Fitting a nanobody to a PIN domain-containing protein

A protein surface that mixes hydrophobic side chains with charged ones poses a double problem. A binder gains by covering the hydrophobic groups, but any charge it buries along the way loses water and needs a polar partner in return. The site considered here, a largely helical face of a PIN domain-containing protein from Gammaproteobacteria, is such a surface.

The target sequence is: MIHFDTNALIALPHWARAGHPLVKRVVQGEAAAVCAAVWYEYLLGPLADGESELAHAFLSGRVEPMLEEDAVLGAELFNAAGRRRTLRTDALIAAAAIRAGADFVTLNVTDFQPFVVHGLRLVPASLA

The starting nanobody (VHH) is: QVQLQESGGGLVQAGGSLRLSCAASGSISKEYGMGWYRQAPGKQREFVAISLEDGAIYAGSVKGRFTISRDNAKNTVYLQMNSLEPEDTAVYYCNVMVDGRDYWGQGTQVTVSA

Predicted starting complex, target first:
């Protein structure tokens, strides 16, 4: 299971066309998803024509709901990371990825690094 | 620069099949995805399928009916369209991204009659 952050999902059309290794994993059968918070941020755009359809197809429509336990863990992550206002959404996204037991892909590793000690599995992503 | 030329469009009855081809003017490395988009009159262009080195991705509306394939020796991508429906009526465009730049063909018309 792979979860994508918003910036990784934005990069996805370019990664797909460039043969990125993470795209290969998903095309070969590994499940890929985002939480609803990521999908919302992604759809705020702007998006080029056809990009959201490609992303949705790549995920096989796996846009996962936010749950009460994501709010609980997300608050714990946020507080443990020093209560920085810029991490409010990132903490929720990380909580959903941890609940899913997913490898988490982001281009903003620095913001998610504090959550690794709490069970977030960051996967290195090379930019195409 | 890359030039793309689509062919194989036409008029077909619902339930029928067509095979689209897109030939590139030069050799395109197999690592670059080649794909198909379509645009119906008055609508935005939408994703159909993309052929990748290790597989393919399809839009949900065409999955199971359309098959993309690629012949790297001929620099050509194909779209086999089966079980065509009137909603598949559109201009179909071939696409490739090379060195961060998108290239598009001029399109081929597919018309599916009820």
């Amino acid at each position: 299971m792979i979860h994508f952050d918003t910036n990784a999902l934005i990069a996805l059309p370019h990664w797909a066309r460039a043969g990125h290794p993470l795209v290969k994993r998903v095309v070969q059968g590994e499940a890929a998803a985002v939480c609803a918070a990521v999908w919302y941020e992604y759809l705020l755009g702007p998006l080029a024509d056809g990009e959201s359809e490609l992303a949705h197809a790549f995920l096989s429509g796996r846009v996962e709901p936010m749950l009460e336990e994501d709010a609980v863990l997300g608050a714990e992550l946020f507080n443990a990371a020093g209560r920085r206002r810029t991490l409010r959404t990132d903490a929720l996204i990380a909580a959903a990825a941890i609940r899913a037991g997913a490898d988490f892909v982001t281009l903003n590793v620095t913001d998610f690094q504090p959550f690794v000690v709490h069970g977030l599995r960051l996967v290195p992503a090379s930019l195409a | 620069q890359v030039q793309l030329q689509e062919s194989g469009g036409g008029l077909v009855q619902a339930g029928g099949s067509l095979r689209l081809s897109c030939a590139a003017s030069g050799s395109i490395s197999k690592e670059y995805g080649m794909g198909w988009y379509r645009q119906a009159p008055g609508k935005q262009r939408e994703f159909v399928a993309i052929s990748l080195e290790d597989g393919a991705i399809y839009a949900g509306s065409v999955k199971g009916r359309f098959t993309i394939s690629r012949d790297n020796a001929k620099n050509t991508v194909y779209l086999q369209m089966n079980s065509l429906e009137p909603e598949d009526t559109a201009v179909y465009y071939c696409n490739v991204m090379v060195d961060g730049r998108d290239y598009w063909g001029q399109g081929t018309q597919v018309t599916v009659s009820a």

All structures and effects on binding are computed predictions, not measurements. Residues are numbered sequentially along each chain, without an antibody numbering scheme. Each step edits the reference, meaning the best design so far, and is judged against it.

The first step is Y58I in the binder's CDR2, where the tyrosine only grazes target A57. The predicted consequence is that binding improves, so this variant becomes the reference. Isoleucine makes the same marginal contact, while framework R45 gains a backbone-to-backbone hydrogen bond with target G50. The benefit may be indirect, coming from how the binder settles against the target.

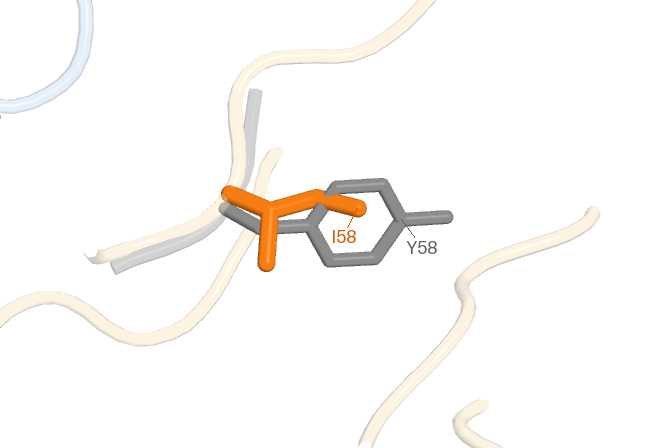
Y58I is shown with the old side chain in gray and the new one in orange; target residues, blue in the close-ups, are too distant to be drawn here. Dashes in these pictures mark polar contacts in a single prediction; a bond that most other predictions lack is treated as absent in the text.

The next step, G33Y, changes a CDR1 glycine whose backbone forms a hydrogen bond with the backbone of target R17. The computed call is a loss, and the reference stays. The tyrosine rests against R17, but the hydrogen bond is gone. Binder I57 gains contact with target L54, while binder I50 and D54 lose their packing against target R17 and Q28, respectively. In this setting the ring apparently does not repay what it displaces.

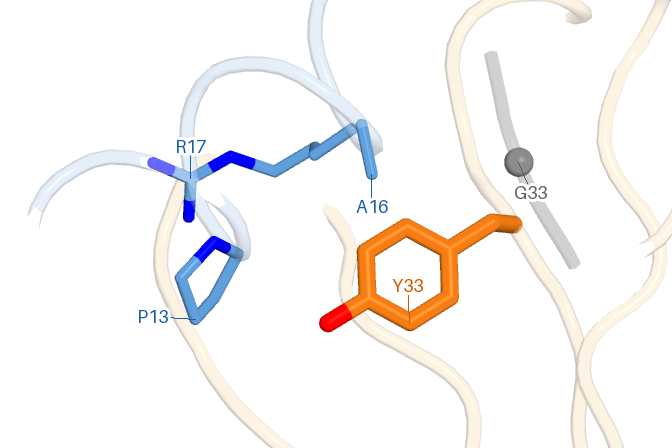
G33Y is shown with target P13, A16 and R17.

I57W edits a CDR2 isoleucine that sits against a hydrophobic patch made of target V27, A57 and F58. One would expect this variant to bind far more weakly than the reference, and it is dropped. No reliable bound arrangement emerges, so there are no new contacts to read. A reasonable inference is that the indole is too bulky for the space isoleucine fills.

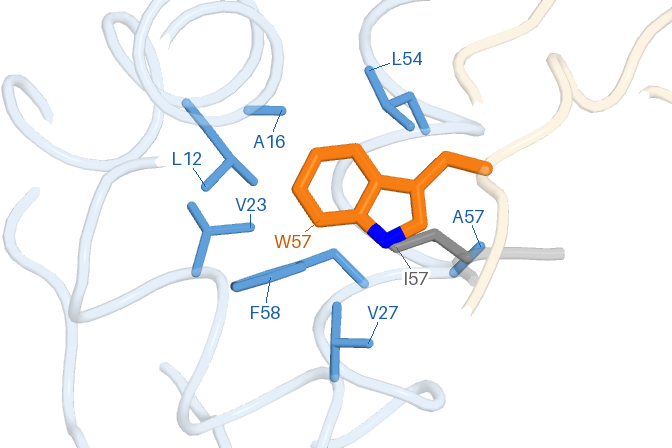
I57W is shown with target residues including V23, V27, L54, A57 and F58.

Also in CDR2, I50R replaces an isoleucine lying against target A16 and R17. If this edit is made, binding is predicted to be much poorer, so I50 stays. The variant cannot be placed on the target with confidence. The likely difficulty is that a long, positively charged side chain now sits beside the target's own arginine.

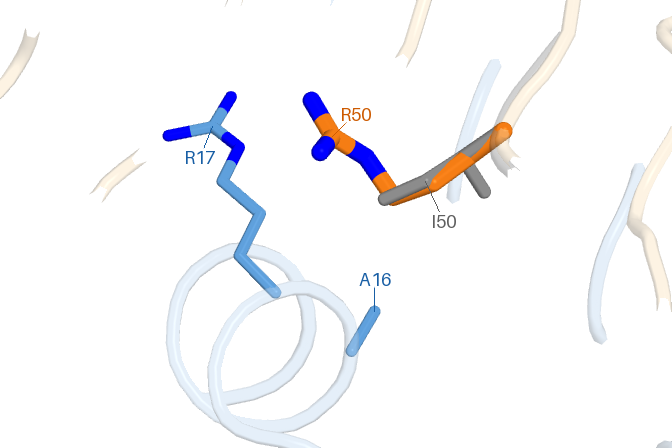
I50R is shown with target A16 and R17, with the variant laid onto the earlier design's pose.

G55D gives a side chain to a CDR2 glycine that just brushes target V27. The takeaway from the prediction is that binding deteriorates sharply, and the glycine is kept. There is no dependable model of the complex. Aspartate may bring a charge too near the valine, or the loop may need a backbone shape that glycine adopts more easily.

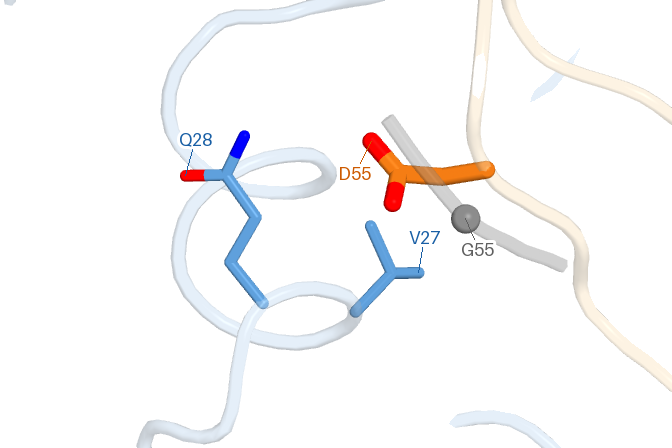
G55D is shown with target V27 and Q28.

The following step combines Y32Q and G33Y in CDR1, D54W in CDR2 and M97Y in CDR3. In the reference, Y32 touches target A18, G33 has its backbone hydrogen bond to target R17, D54 packs against and hydrogen-bonds to target Q28, and M97 lies against target H14 and R17. Together these edits improve predicted binding, and all four pass into the new reference.

W54 now spreads across target G19, V23, K24 and V27. Y33 contacts target A16 and R17, Y97 also meets R17, and Q32 has no lasting partner. Binder I57 picks up target L54, while binder I50 loses target R17 and binder E53 loses a salt bridge to target K24. The indole plausibly suits the valines and the hydrocarbon stem of the lysine, and aromatic rings are good neighbors for arginine. No single edit can take the credit, however. G33Y was unfavorable alone, so either its companions change its effect or they outweigh its cost.

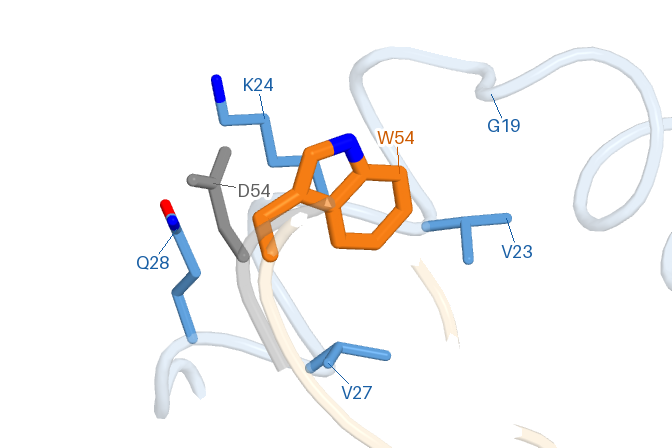
D54W is shown with target G19, V23, K24, V27 and Q28.

I57W is now tried in this background, where the isoleucine contacts target V27, L54, A57 and F58. The predicted call is a large loss, and the reference is unchanged. Again the complex has no trustworthy pose. The same result in two backgrounds suggests a local problem of fit at this patch.

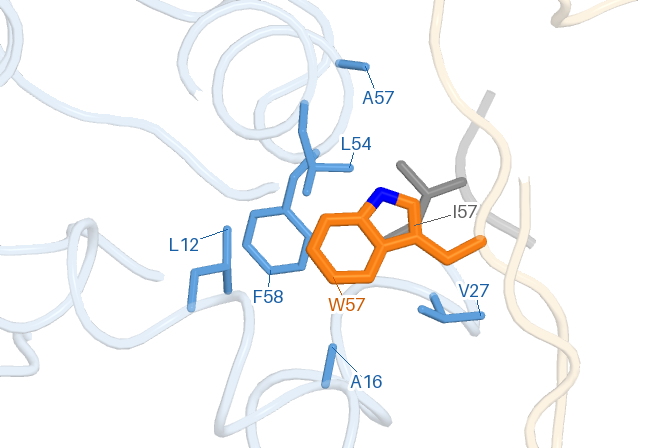
I57W is shown with target L12, A16, V27, L54, A57 and F58.

Y97N changes the CDR3 tyrosine that leans on target R17. The variant is expected to bind much more weakly than the reference and is set aside. Its position on the target is too uncertain to assign contacts. Methionine and tyrosine both offer the arginine a sizable surface, which a short, polar asparagine probably cannot supply.

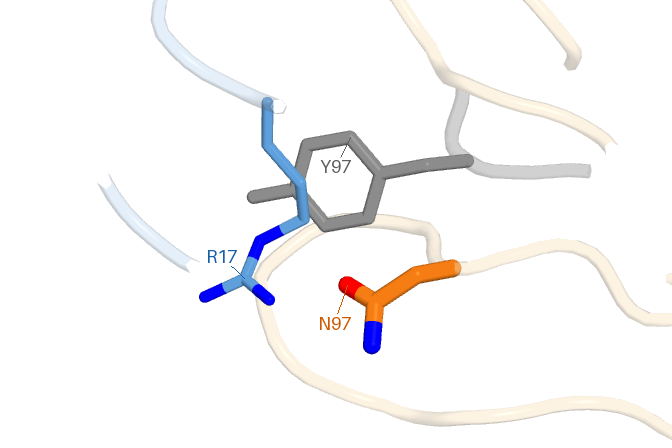
Y97N is shown with target R17.

Another combined step makes W54L, G55N, I58A and Y97T. Beforehand, W54 covers target G19, V23, K24 and V27, G55 and I58 lightly touch target V27 and A57, respectively, and Y97 rests on target R17. With these edits, modelled binding is far poorer, and none is carried forward. No convincing complex is found. Shrinking both aromatic side chains may remove too much packing, and positions 55 and 97 have each been sensitive to a single edit, but the blame cannot be divided here.

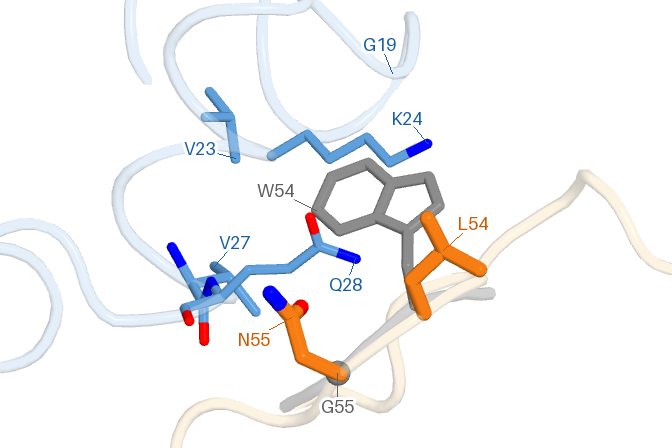
W54L and G55N are shown with target G19, V23, K24, V27 and Q28, with the variant laid onto the earlier design's pose.

Y33Q replaces the CDR1 ring that lies against target A16 and R17. The computed takeaway is that binding deteriorates, so Y33 remains. Glutamine only skims those same residues, which suggests that the ring packs more fully in this background. The comparison favors tyrosine over glutamine, but it does not tell us whether tyrosine now beats the original glycine.

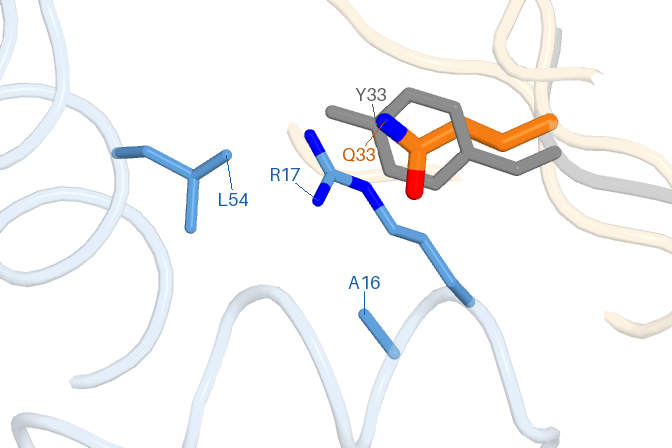
Y33Q is shown with target A16, R17 and L54.

D102W edits the CDR3 aspartate that forms a salt bridge with target R17. Its predicted consequence is that binding worsens, and the aspartate is retained. The binder shifts on the target, with W102 lying against target A48 and L54. Binder Y37 gains a hydrogen bond to the backbone of target G50 and contact with target E53, and binder R45 gains a salt bridge to target D49. In exchange, binder Y33 loses target A16, binder Q44 loses its packing on target D49, and R45 gives up its backbone bond to G50. The new contacts seem not to make up for the lost ones, including the charge pair with R17.

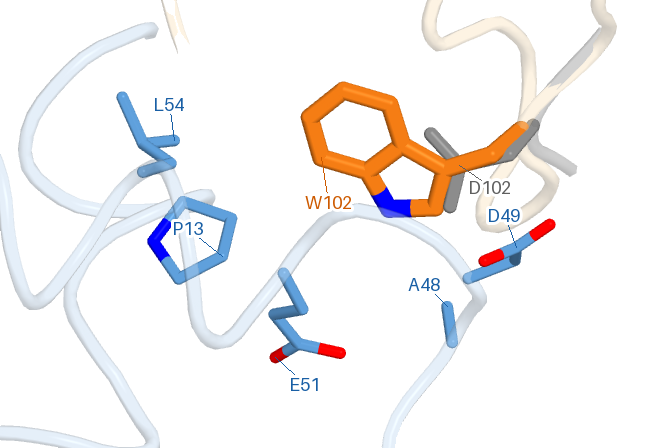
D102W is shown with target P13, A48, D49, E51 and L54, with the old binder laid onto the new pose.

E31L changes a CDR1 glutamate that has no persistent contact with the target. The computed call is a gain, and L31 joins the reference. Leucine has no persistent contact either, so the contacts do not explain this result.

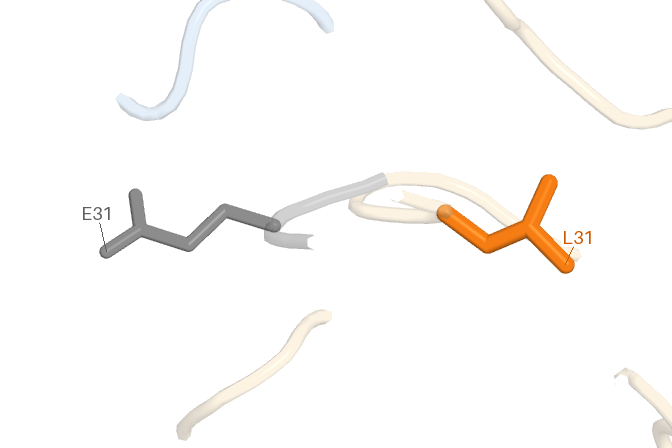
E31L is shown with the old binder laid onto the new pose and no target residue near enough to draw.

D102N swaps the aspartate paired with target R17 for its neutral amide. One would expect far weaker binding than the reference offers, and the edit is discarded. The prediction does not settle on a bound pose. Because asparagine is nearly the same size as aspartate, the missing charge is the likely cause, a reading that also fits D102W.

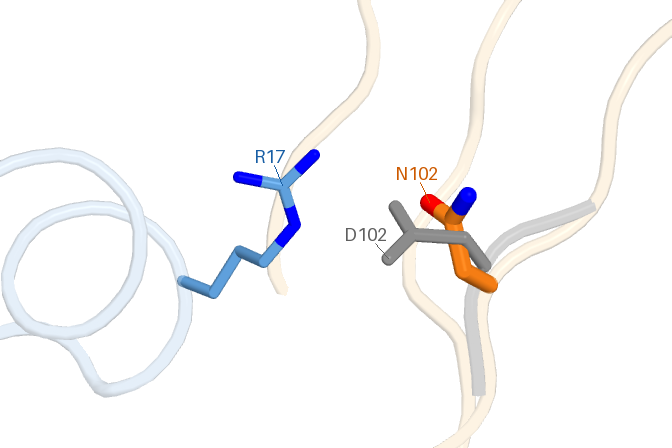
D102N is shown with target R17, with the variant laid onto the earlier design's pose.

I57F puts phenylalanine in place of the isoleucine nestled among target V27, L54, A57 and F58. If it is made, binding is predicted to be far poorer, so I57 stays. The new contacts cannot be modelled reliably. Phenylalanine is hydrophobic and smaller than tryptophan, yet fares similarly, suggesting that this patch suits a compact, branched side chain better than a flat ring.

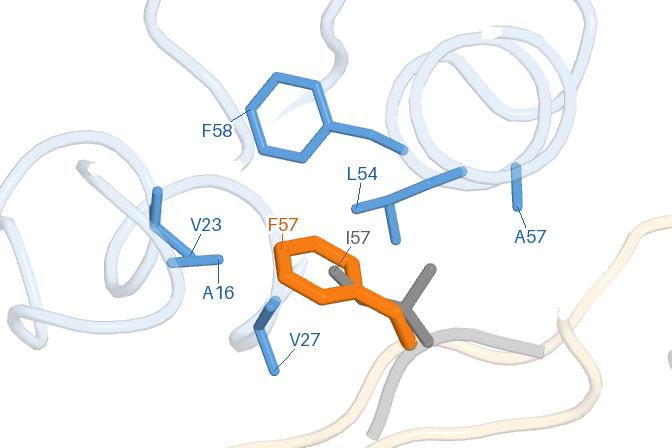
I57F is shown with target A16, V23, V27, L54, A57 and F58.

I58Y restores the starting residue where isoleucine makes glancing contact with target A57. The takeaway is that predicted binding deteriorates, and I58 is kept. Tyrosine touches A57 just as lightly. The preference agrees with the first step, although the direct contacts give no reason for it.

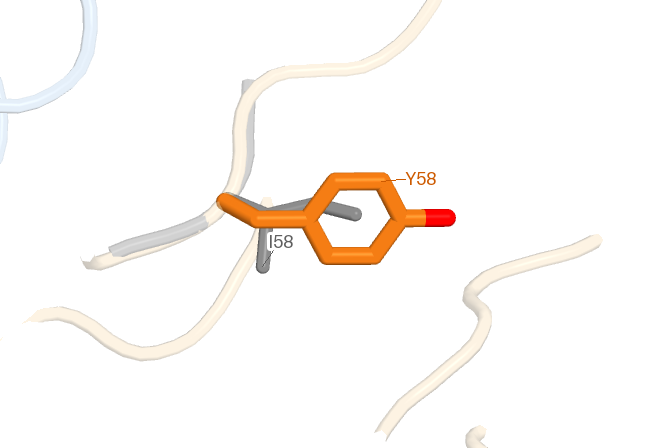
I58Y is shown with no target residue near enough to draw.

The best design overall is the reference established by E31L. It carries E31L, Y32Q, G33Y, D54W, Y58I and M97Y, is predicted to bind far better than the start, and has a confidently modelled interface.

Its sequence is: QVQLQESGGGLVQAGGSLRLSCAASGSISKLQYMGWYRQAPGKQREFVAISLEWGAIIAGSVKGRFTISRDNAKNTVYLQMNSLEPEDTAVYYCNVYVDGRDYWGQGTQVTVSA

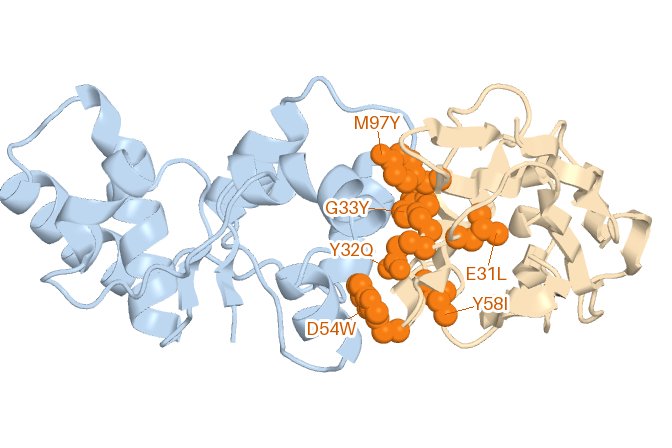
The whole final complex is shown with the target in pale blue, the binder in pale orange and the side chains that differ from the start as orange spheres.

The predictions favor a binder that surrounds target R17 and covers the neighboring hydrophobic surface. Around R17, that means a negative charge at binder position 102 and tyrosines, in preference to polar amides, at 33 and 97. On the hydrophobic surface, it means isoleucine at binder position 57 against target V27, L54, A57 and F58. Tryptophan at 54 covers target G19, V23, K24 and V27, though its contribution is never isolated. The unedited framework completes the interface: binder Q44 and R45 hydrogen-bond to target D49 and G50, and binder F47 lies across target G50, E53, L54 and A57. Binder E46 remains close to the like-charged target E53, a pairing left untested.

The predictions also favor leucine at binder position 31 and isoleucine at 58, for unclear reasons, and keeping glycine at 55. They argue against aromatic rings at 57, arginine at 50, aspartate at 55, a short polar side chain at 97 and removal of the charge at 102.